Mutating a nanobody against an IrrE N-terminal-like domain-containing protein

Target sequence: MIRQRFILSKYDWNCMVYYAVDTYYTEEILDYMHSIGCDGNMLRTAYDNINSGNLNTGVTYSNFGTRETVMVIALTSSPKEFAKSWRHECGHMATHICQALGIDPYGEEIQYIGDDIVEKTWEYAKSLLCECDCCKNKVKHLIR

Starting nanobody: EVQLVESGGGLVQAGGSLRLSCVASGITLSGSLNAWYRQPPGNERDWVATIARRSPFYADSVKGRFTVSRDNAKNTLYLQMNSLEPEDTATYYCWDDDRRIWGQGTLVTVSS

Modelled complex:
């Protein structure tokens, strides 16, 4: 599992991203989600998703009050499936920021928020978008 | 038959303690997510605490006062409730996520 933290300074928004997640990491991720306000049925739903063992899935949870997001991208069956999961979860985060800040989700700003999320996540995501030996080796060095 | 049976409820004075038990039969609790919920009189069922394989999680209203645990050898989920307040008065229910089942509940009454 790869862990990344970043801040979207323009929105004062904190994000934790987990990449290449398998069931071994379920409780670590639940602990972090709970620490930012995820509880009750939402915490159970996150458990069901993360601990399912299903490939090509993800979870995005945001606390609108504290401006915090956890993005979870499970193990994927191919670079194409990673690209789809990554785009999907980034879309959820962009939508959550718009909802929390009263930004029109039908305007251009949600697109720029999406661009910023892509910019922040690119250095990790690009190594998961490829199966060449160089990228596989980079992924191995990022996994702890 | 698959079932969860809660016990340990009763009448207790404010500031007191109780330990609730939930015994599972026909299923194994280890490796599942288990939870305690409570339903105050005339209200909806509220989340209290959850335990995954090892990690516990708590509602803010019970944090520091309640402890959830599981004894895998006895196939039993516990809720240790300390510093009880009248607002803790409710029927307490056990939940198993793998089978998506509830227990029948145990009544806790906290008097002032």

The site is a mostly helical surface running from target Thr23 to Asn51, with Asp39 in a loop. The binder's CDR2 lies along target Glu27, Leu30, Asp31 and His34, its CDR3 faces Arg44 and Asp48, and its CDR1 touches Tyr47. Residues are numbered sequentially along each chain, not by an antibody scheme.

All structures and effects here come from computer prediction, and none has been confirmed by experiment. Each step mutates the current lead, initially the starting nanobody, and is compared with it.

Problem 1. Binder Ala52, in CDR2, rests against target Glu27. What does Ala52Phe do?

Solution. The variant is predicted to bind far more weakly and has no reliable docked arrangement. The ring may be too bulky for this version of the loop. The lead is unchanged.

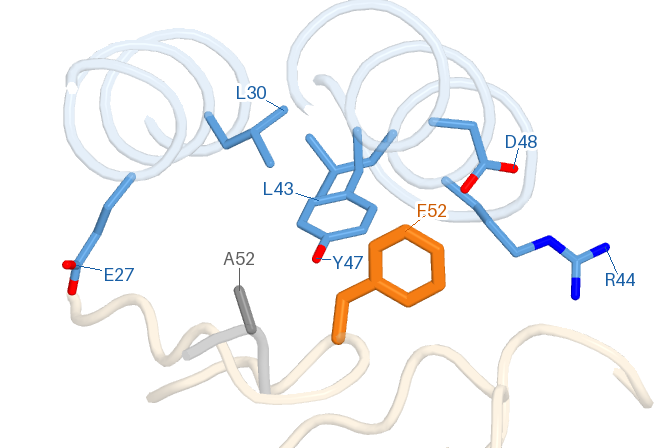
Ala52Phe near target Glu27, Leu30 and Tyr47, with the old side chain gray, the new one orange and target residues blue. Throughout, dashed lines are the polar contacts of just the one model drawn; the text counts only contacts that most of the models share.

Problem 2. Binder Phe57, also in CDR2, packs against target Leu30, Asp31, His34 and Leu43. How does Phe57Met fare?

Solution. It is computed to be highly unfavorable and is dropped. The model cannot place the binder with confidence, perhaps because a flexible chain covers this patch less well than a flat ring.

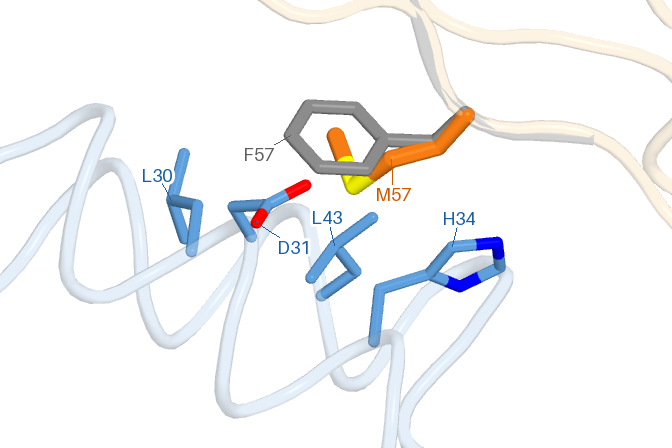
Phe57Met overlaid on the earlier pose, beside target Leu30, Asp31, His34 and Leu43.

Problem 3. What if Phe57Ile puts a branched side chain against those same four target residues?

Solution. This is expected to reduce affinity sharply, again leaving the complex uncertain. Hydrophobicity alone seems insufficient here, and Phe57 stays.

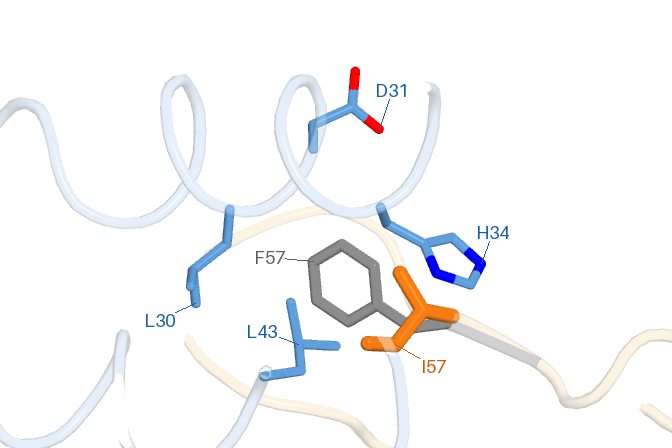
Phe57Ile on the earlier pose, with target Leu30, Asp31, His34 and Leu43.

Problem 4. In CDR3, binder Asp97 lies against target Arg44 and near the like charge of target Asp48. What follows from Asp97Tyr?

Solution. The mutation is predicted to impair binding severely and is rejected. No dependable complex emerges. Tyrosine removes the charge repulsion, but its rigid ring may not fit.

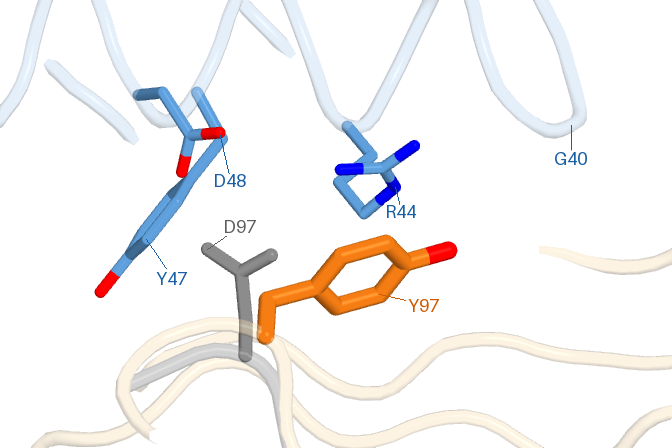
Asp97Tyr superimposed on the earlier pose, near target Arg44, Tyr47 and Asp48.

Problem 5. The backbone of binder Arg54, in CDR2, hydrogen-bonds to target Glu27, while Phe57 covers target Leu30, Asp31, His34 and Leu43. What is the effect of Arg54Asn/Phe57Tyr?

Solution. The pair is predicted to improve binding and becomes the current lead. Tyr57 still packs against Leu30, His34 and Leu43 and adds a hydrogen bond to Asp31, whereas Asn54 only grazes Glu27. Binder Arg53 trades its backbone bond to Glu27 for packing, and binder Leu33 and Ala52 gain contact with target Arg44 and Tyr47, respectively. The new hydroxyl plausibly helps, but neither mutation can be credited alone.

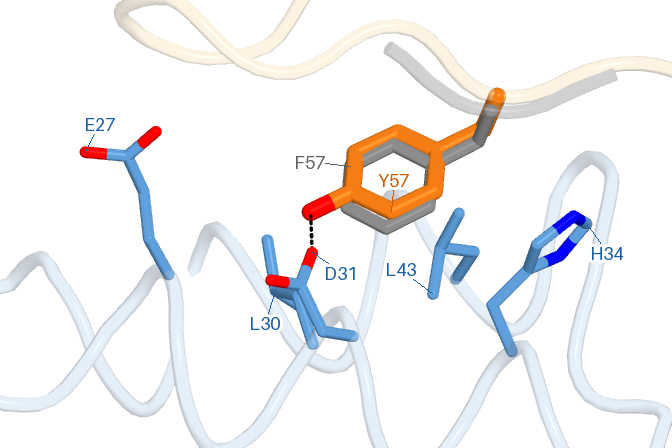
Phe57Tyr among target Glu27, Leu30, Asp31, His34 and Leu43.

Problem 6. In this lead, binder Asp97 also forms a salt bridge with target Arg44, while remaining near Asp48. How does Asp97Tyr do here?

Solution. Once more it is computed to be strongly unfavorable, with no trustworthy placement, and is discarded. Poor ring fit would explain both results.

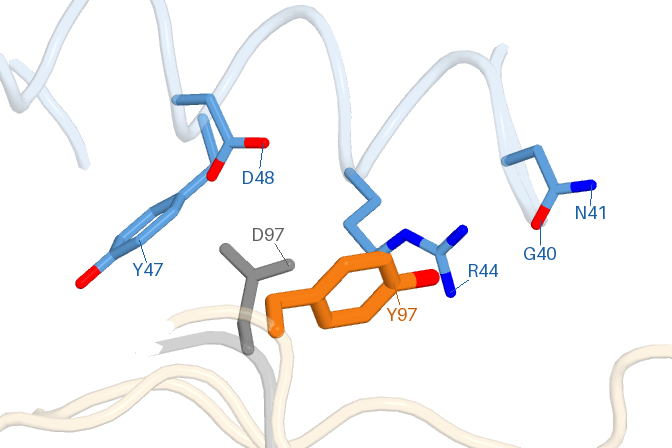
Asp97Tyr laid over the earlier pose, with target Asn41, Arg44, Tyr47 and Asp48.

Problem 7. Binder Tyr57 packs against target Leu30, His34 and Leu43 and hydrogen-bonds to Asp31. What does Tyr57Pro do?

Solution. The variant is predicted to bind much more weakly, so Tyr57 remains. Its docking is unresolved. Proline offers neither an aromatic face nor a hydroxyl, and may also distort the backbone.

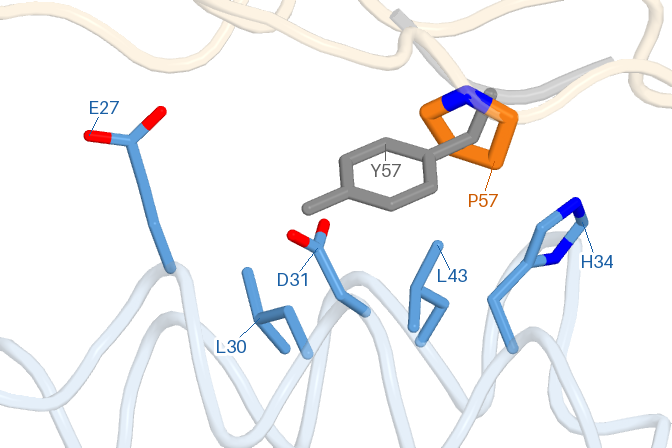
Tyr57Pro on the earlier pose, facing target Leu30, Asp31, His34 and Leu43.

Problem 8. Binder Arg53, in CDR2, lies against target Glu27 and hydrogen-bonds to target Asn51 and the backbone of Thr23. What happens with Arg53Glu?

Solution. The charge reversal is expected to reduce affinity greatly and is not kept. No convincing complex is found. Glutamate probably cannot replace arginine's hydrogen-bond donors, and it would bring negative charge close to Glu27.

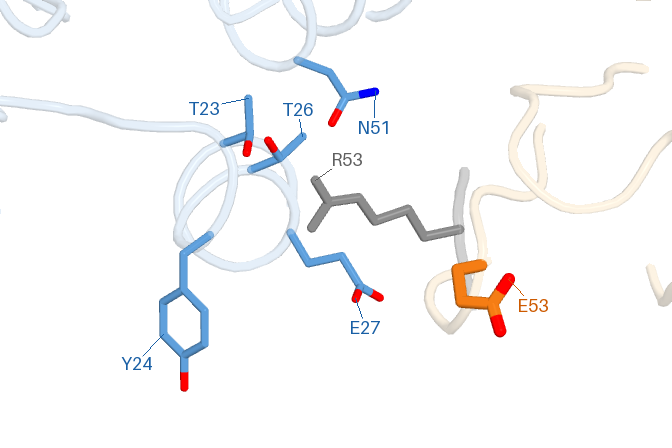
Arg53Glu overlaid on the earlier pose, near target Thr23, Glu27 and Asn51.

Problem 9. In the binder's CDR2, Asn54 brushes target Glu27 and Tyr58 brushes target His34. How does Asn54Ile/Tyr58Met compare?

Solution. It is computed to be unfavorable, and the lead stands. Met58 makes little contact with His34. The backbones of Ile54 and binder Arg53 bond to Glu27, and binder Ser55 gains a bond to target Asp31. However, Arg53 loses its bond to target Thr23 and its packing on Glu27, and binder Ala52 leaves target Tyr47. These losses may outweigh the gains, though the responsible mutation is unknown.

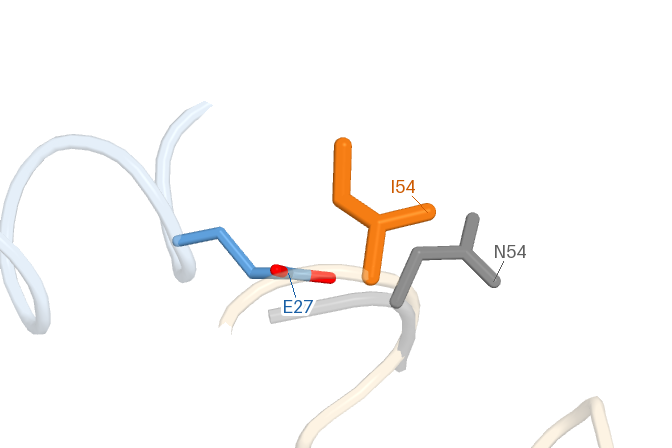
Asn54Ile beside target Glu27.

Problem 10. Binder Leu33, in CDR1, nestles against target Arg44 and Tyr47. What does Leu33Val do?

Solution. Shortening the side chain is predicted to impair binding badly, and no firm pose results. Valine may be unable to reach this surface. Leu33 is retained.

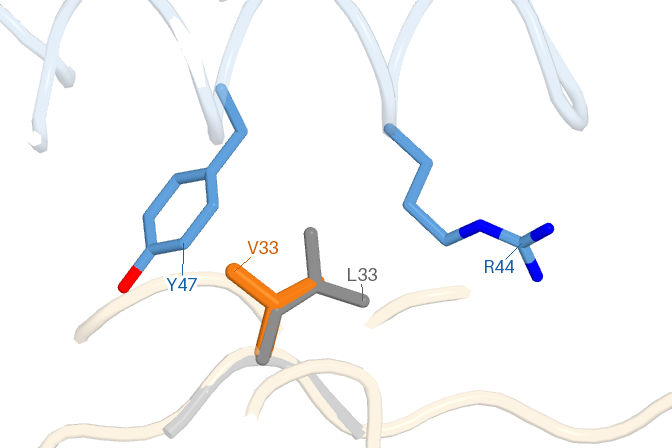
Leu33Val placed on the earlier pose, with target Arg44 and Tyr47.

Problem 11. Binder Ser55, in CDR2, sits against target Glu27 and hydrogen-bonds to it through both backbone and side chain. What comes of Ser55Asp?

Solution. A much weaker interaction is predicted, without a credible complex, so the mutation is dropped. Aspartate likely forfeits the hydroxyl's bond while adding a carboxylate beside target Glu27 and Asp31.

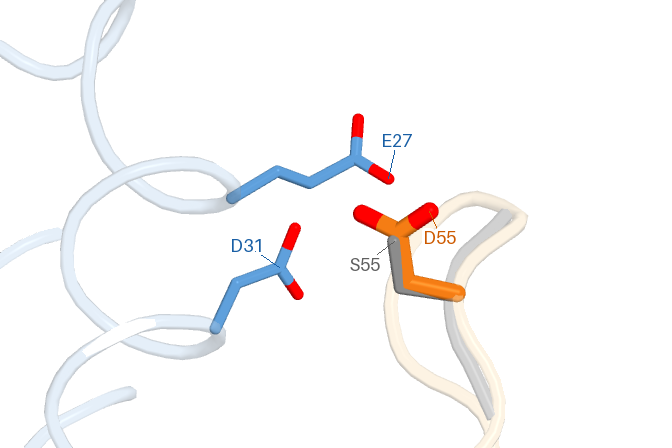
Ser55Asp on the earlier pose, near target Glu27 and Asp31.

Problem 12. Binder Asp97 still pairs with target Arg44 and sits close to target Asp48. What is the effect of Asp97Gln?

Solution. The variant is predicted to bind far more tightly and becomes the current lead. Gln97 hydrogen-bonds to Arg44 and Asp48 and packs against both, as well as target Tyr47. Its neutral amide can both donate and accept, which probably suits these opposite charges, and it relieves the repulsion without tyrosine's bulk. Elsewhere, binder framework residues Tyr37 and Trp47 gain packing on target Arg44 and Leu43, respectively. Binder Ser55 bonds to target Asp31, while binder Ala52 loses contact with Tyr47.

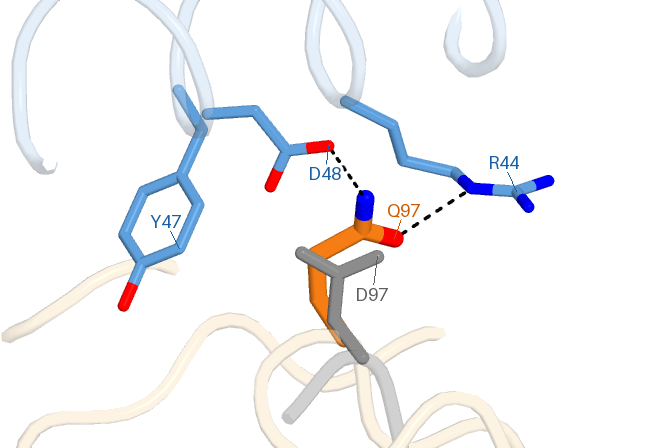
Asp97Gln with target Arg44, Tyr47 and Asp48.

Problem 13. Binder Tyr57 now touches target Leu30, Asp31, His34 and Leu43, bonding to both the side chain and backbone of Asp31. How does Tyr57Arg fare?

Solution. It is computed to be very unfavorable, with uncertain docking, and is set aside. Arginine could in principle pair with Asp31, but seems a poor substitute for a ring over the two leucines.

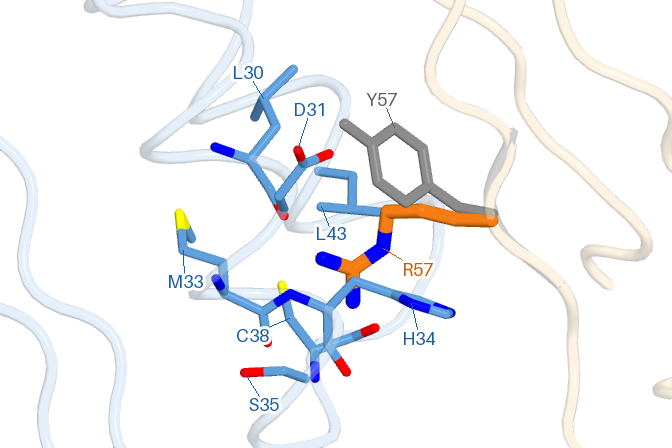
Tyr57Arg superimposed on the earlier pose, among target Leu30, Asp31, His34 and Leu43.

Problem 14. Binder Arg53 contacts target Thr23, Glu27 and Asn51, and Tyr57 holds the patch around target Asp31. What does Arg53Leu/Tyr57His do?

Solution. Together they are expected to reduce affinity steeply, and the lead is unchanged. The binder cannot be reliably positioned. Leucine lacks arginine's donors, and histidine is smaller and more polar than tyrosine, so either or both could be responsible.

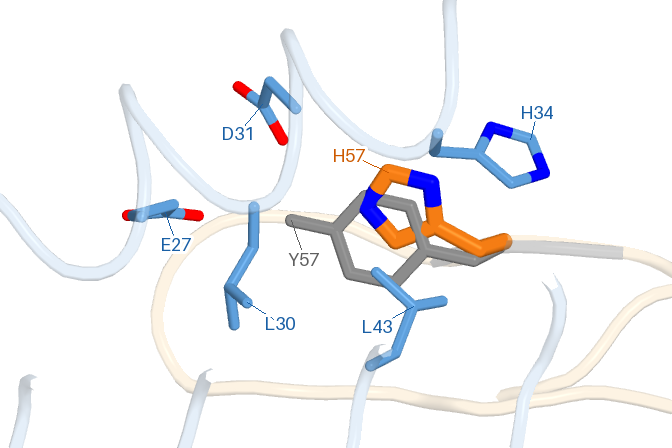
Tyr57His laid over the earlier pose, with target Leu30, Asp31, His34 and Leu43.

Problem 15. In the current lead, binder Ala52 makes only glancing contact with target Glu27 and Leu30. What does Ala52Phe do in this setting?

Solution. Here it is expected to enhance affinity, and it is carried forward. Phe52 packs against target Thr26, Glu27, Leu30 and Tyr47, apparently filling space that alanine left open. Binder Leu33 loses contact with target Arg44, and binder Arg53 loses its bond to target Asn51. The contrast with step 1 suggests that the intervening mutations help accommodate the ring, although the contacts do not show how.

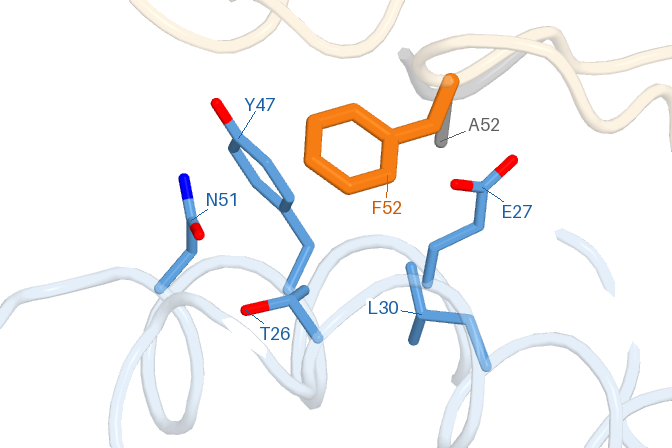
Ala52Phe amid target Thr26, Glu27, Leu30 and Tyr47.

Problem 16. Binder Ser55 hydrogen-bonds to target Glu27 and Asp31, while binder Asp98, in CDR3, packs against and bonds to target Tyr47. What follows from Ser55Gly/Asp98Gly?

Solution. The pair is predicted to impair binding heavily and is rejected. No well-defined complex forms in the model. Glycines remove both side chains and may loosen the loops, but their separate effects are unknown.

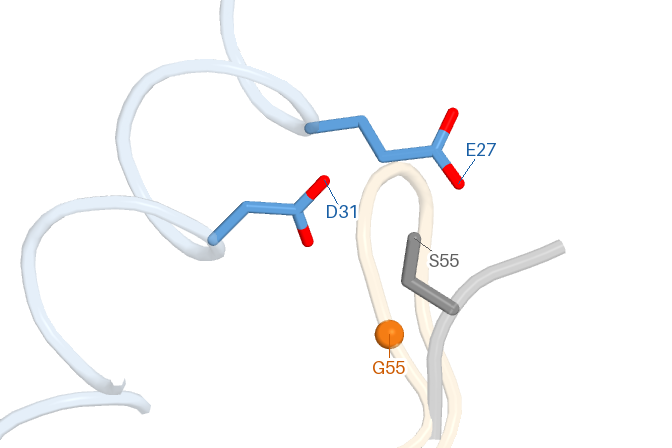
Ser55Gly overlaid on the earlier pose, beside target Glu27 and Asp31.

The best design overall comes from step 15 and carries Ala52Phe/Arg54Asn/Phe57Tyr/Asp97Gln. It has a confidently modelled interface and is predicted to bind far more tightly than the starting nanobody.

Final nanobody: EVQLVESGGGLVQAGGSLRLSCVASGITLSGSLNAWYRQPPGNERDWVATIFRNSPYYADSVKGRFTVSRDNAKNTLYLQMNSLEPEDTATYYCWDQDRRIWGQGTLVTVSS

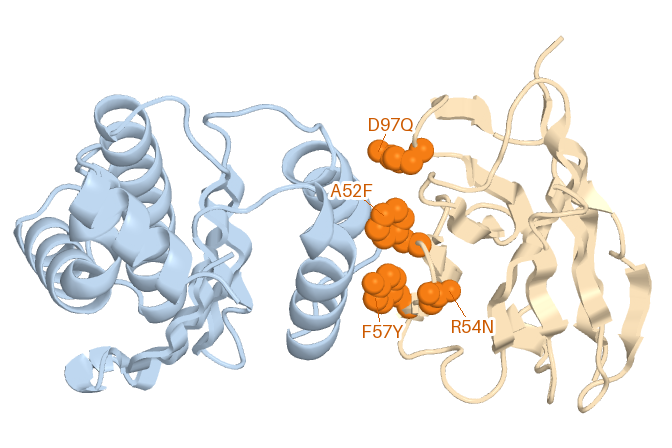
The whole final complex, with the target pale blue, the binder pale orange and the mutated side chains as orange spheres.

Around target Glu27 and Asp31, the predictions favor hydrogen-bond donors: serine at binder position 55, and arginine at 53 reaching the target backbone near Thr23. Over target Leu30, His34 and Leu43 they favor a six-membered aromatic ring at binder 57, with tyrosine also bonding to Asp31. Phenylalanine at binder 52 adds packing between target Thr26 and Tyr47, but is favored only with the other three mutations present.

Between target Arg44 and Asp48, the predictions favor a neutral, flexible amide, glutamine, at binder 97. Binder Leu33 and Asp98 against target Tyr47, Arg100 paired with target Asp48, and Tyr37, Trp47 and Trp95 complete the interface, though of these only Leu33 is tested alone.

The predictions argue against acidic residues at binder 53 or 55, nonaromatic residues at 57, tyrosine at 97, a shorter side chain at 33, and glycines at 55 and 98 together.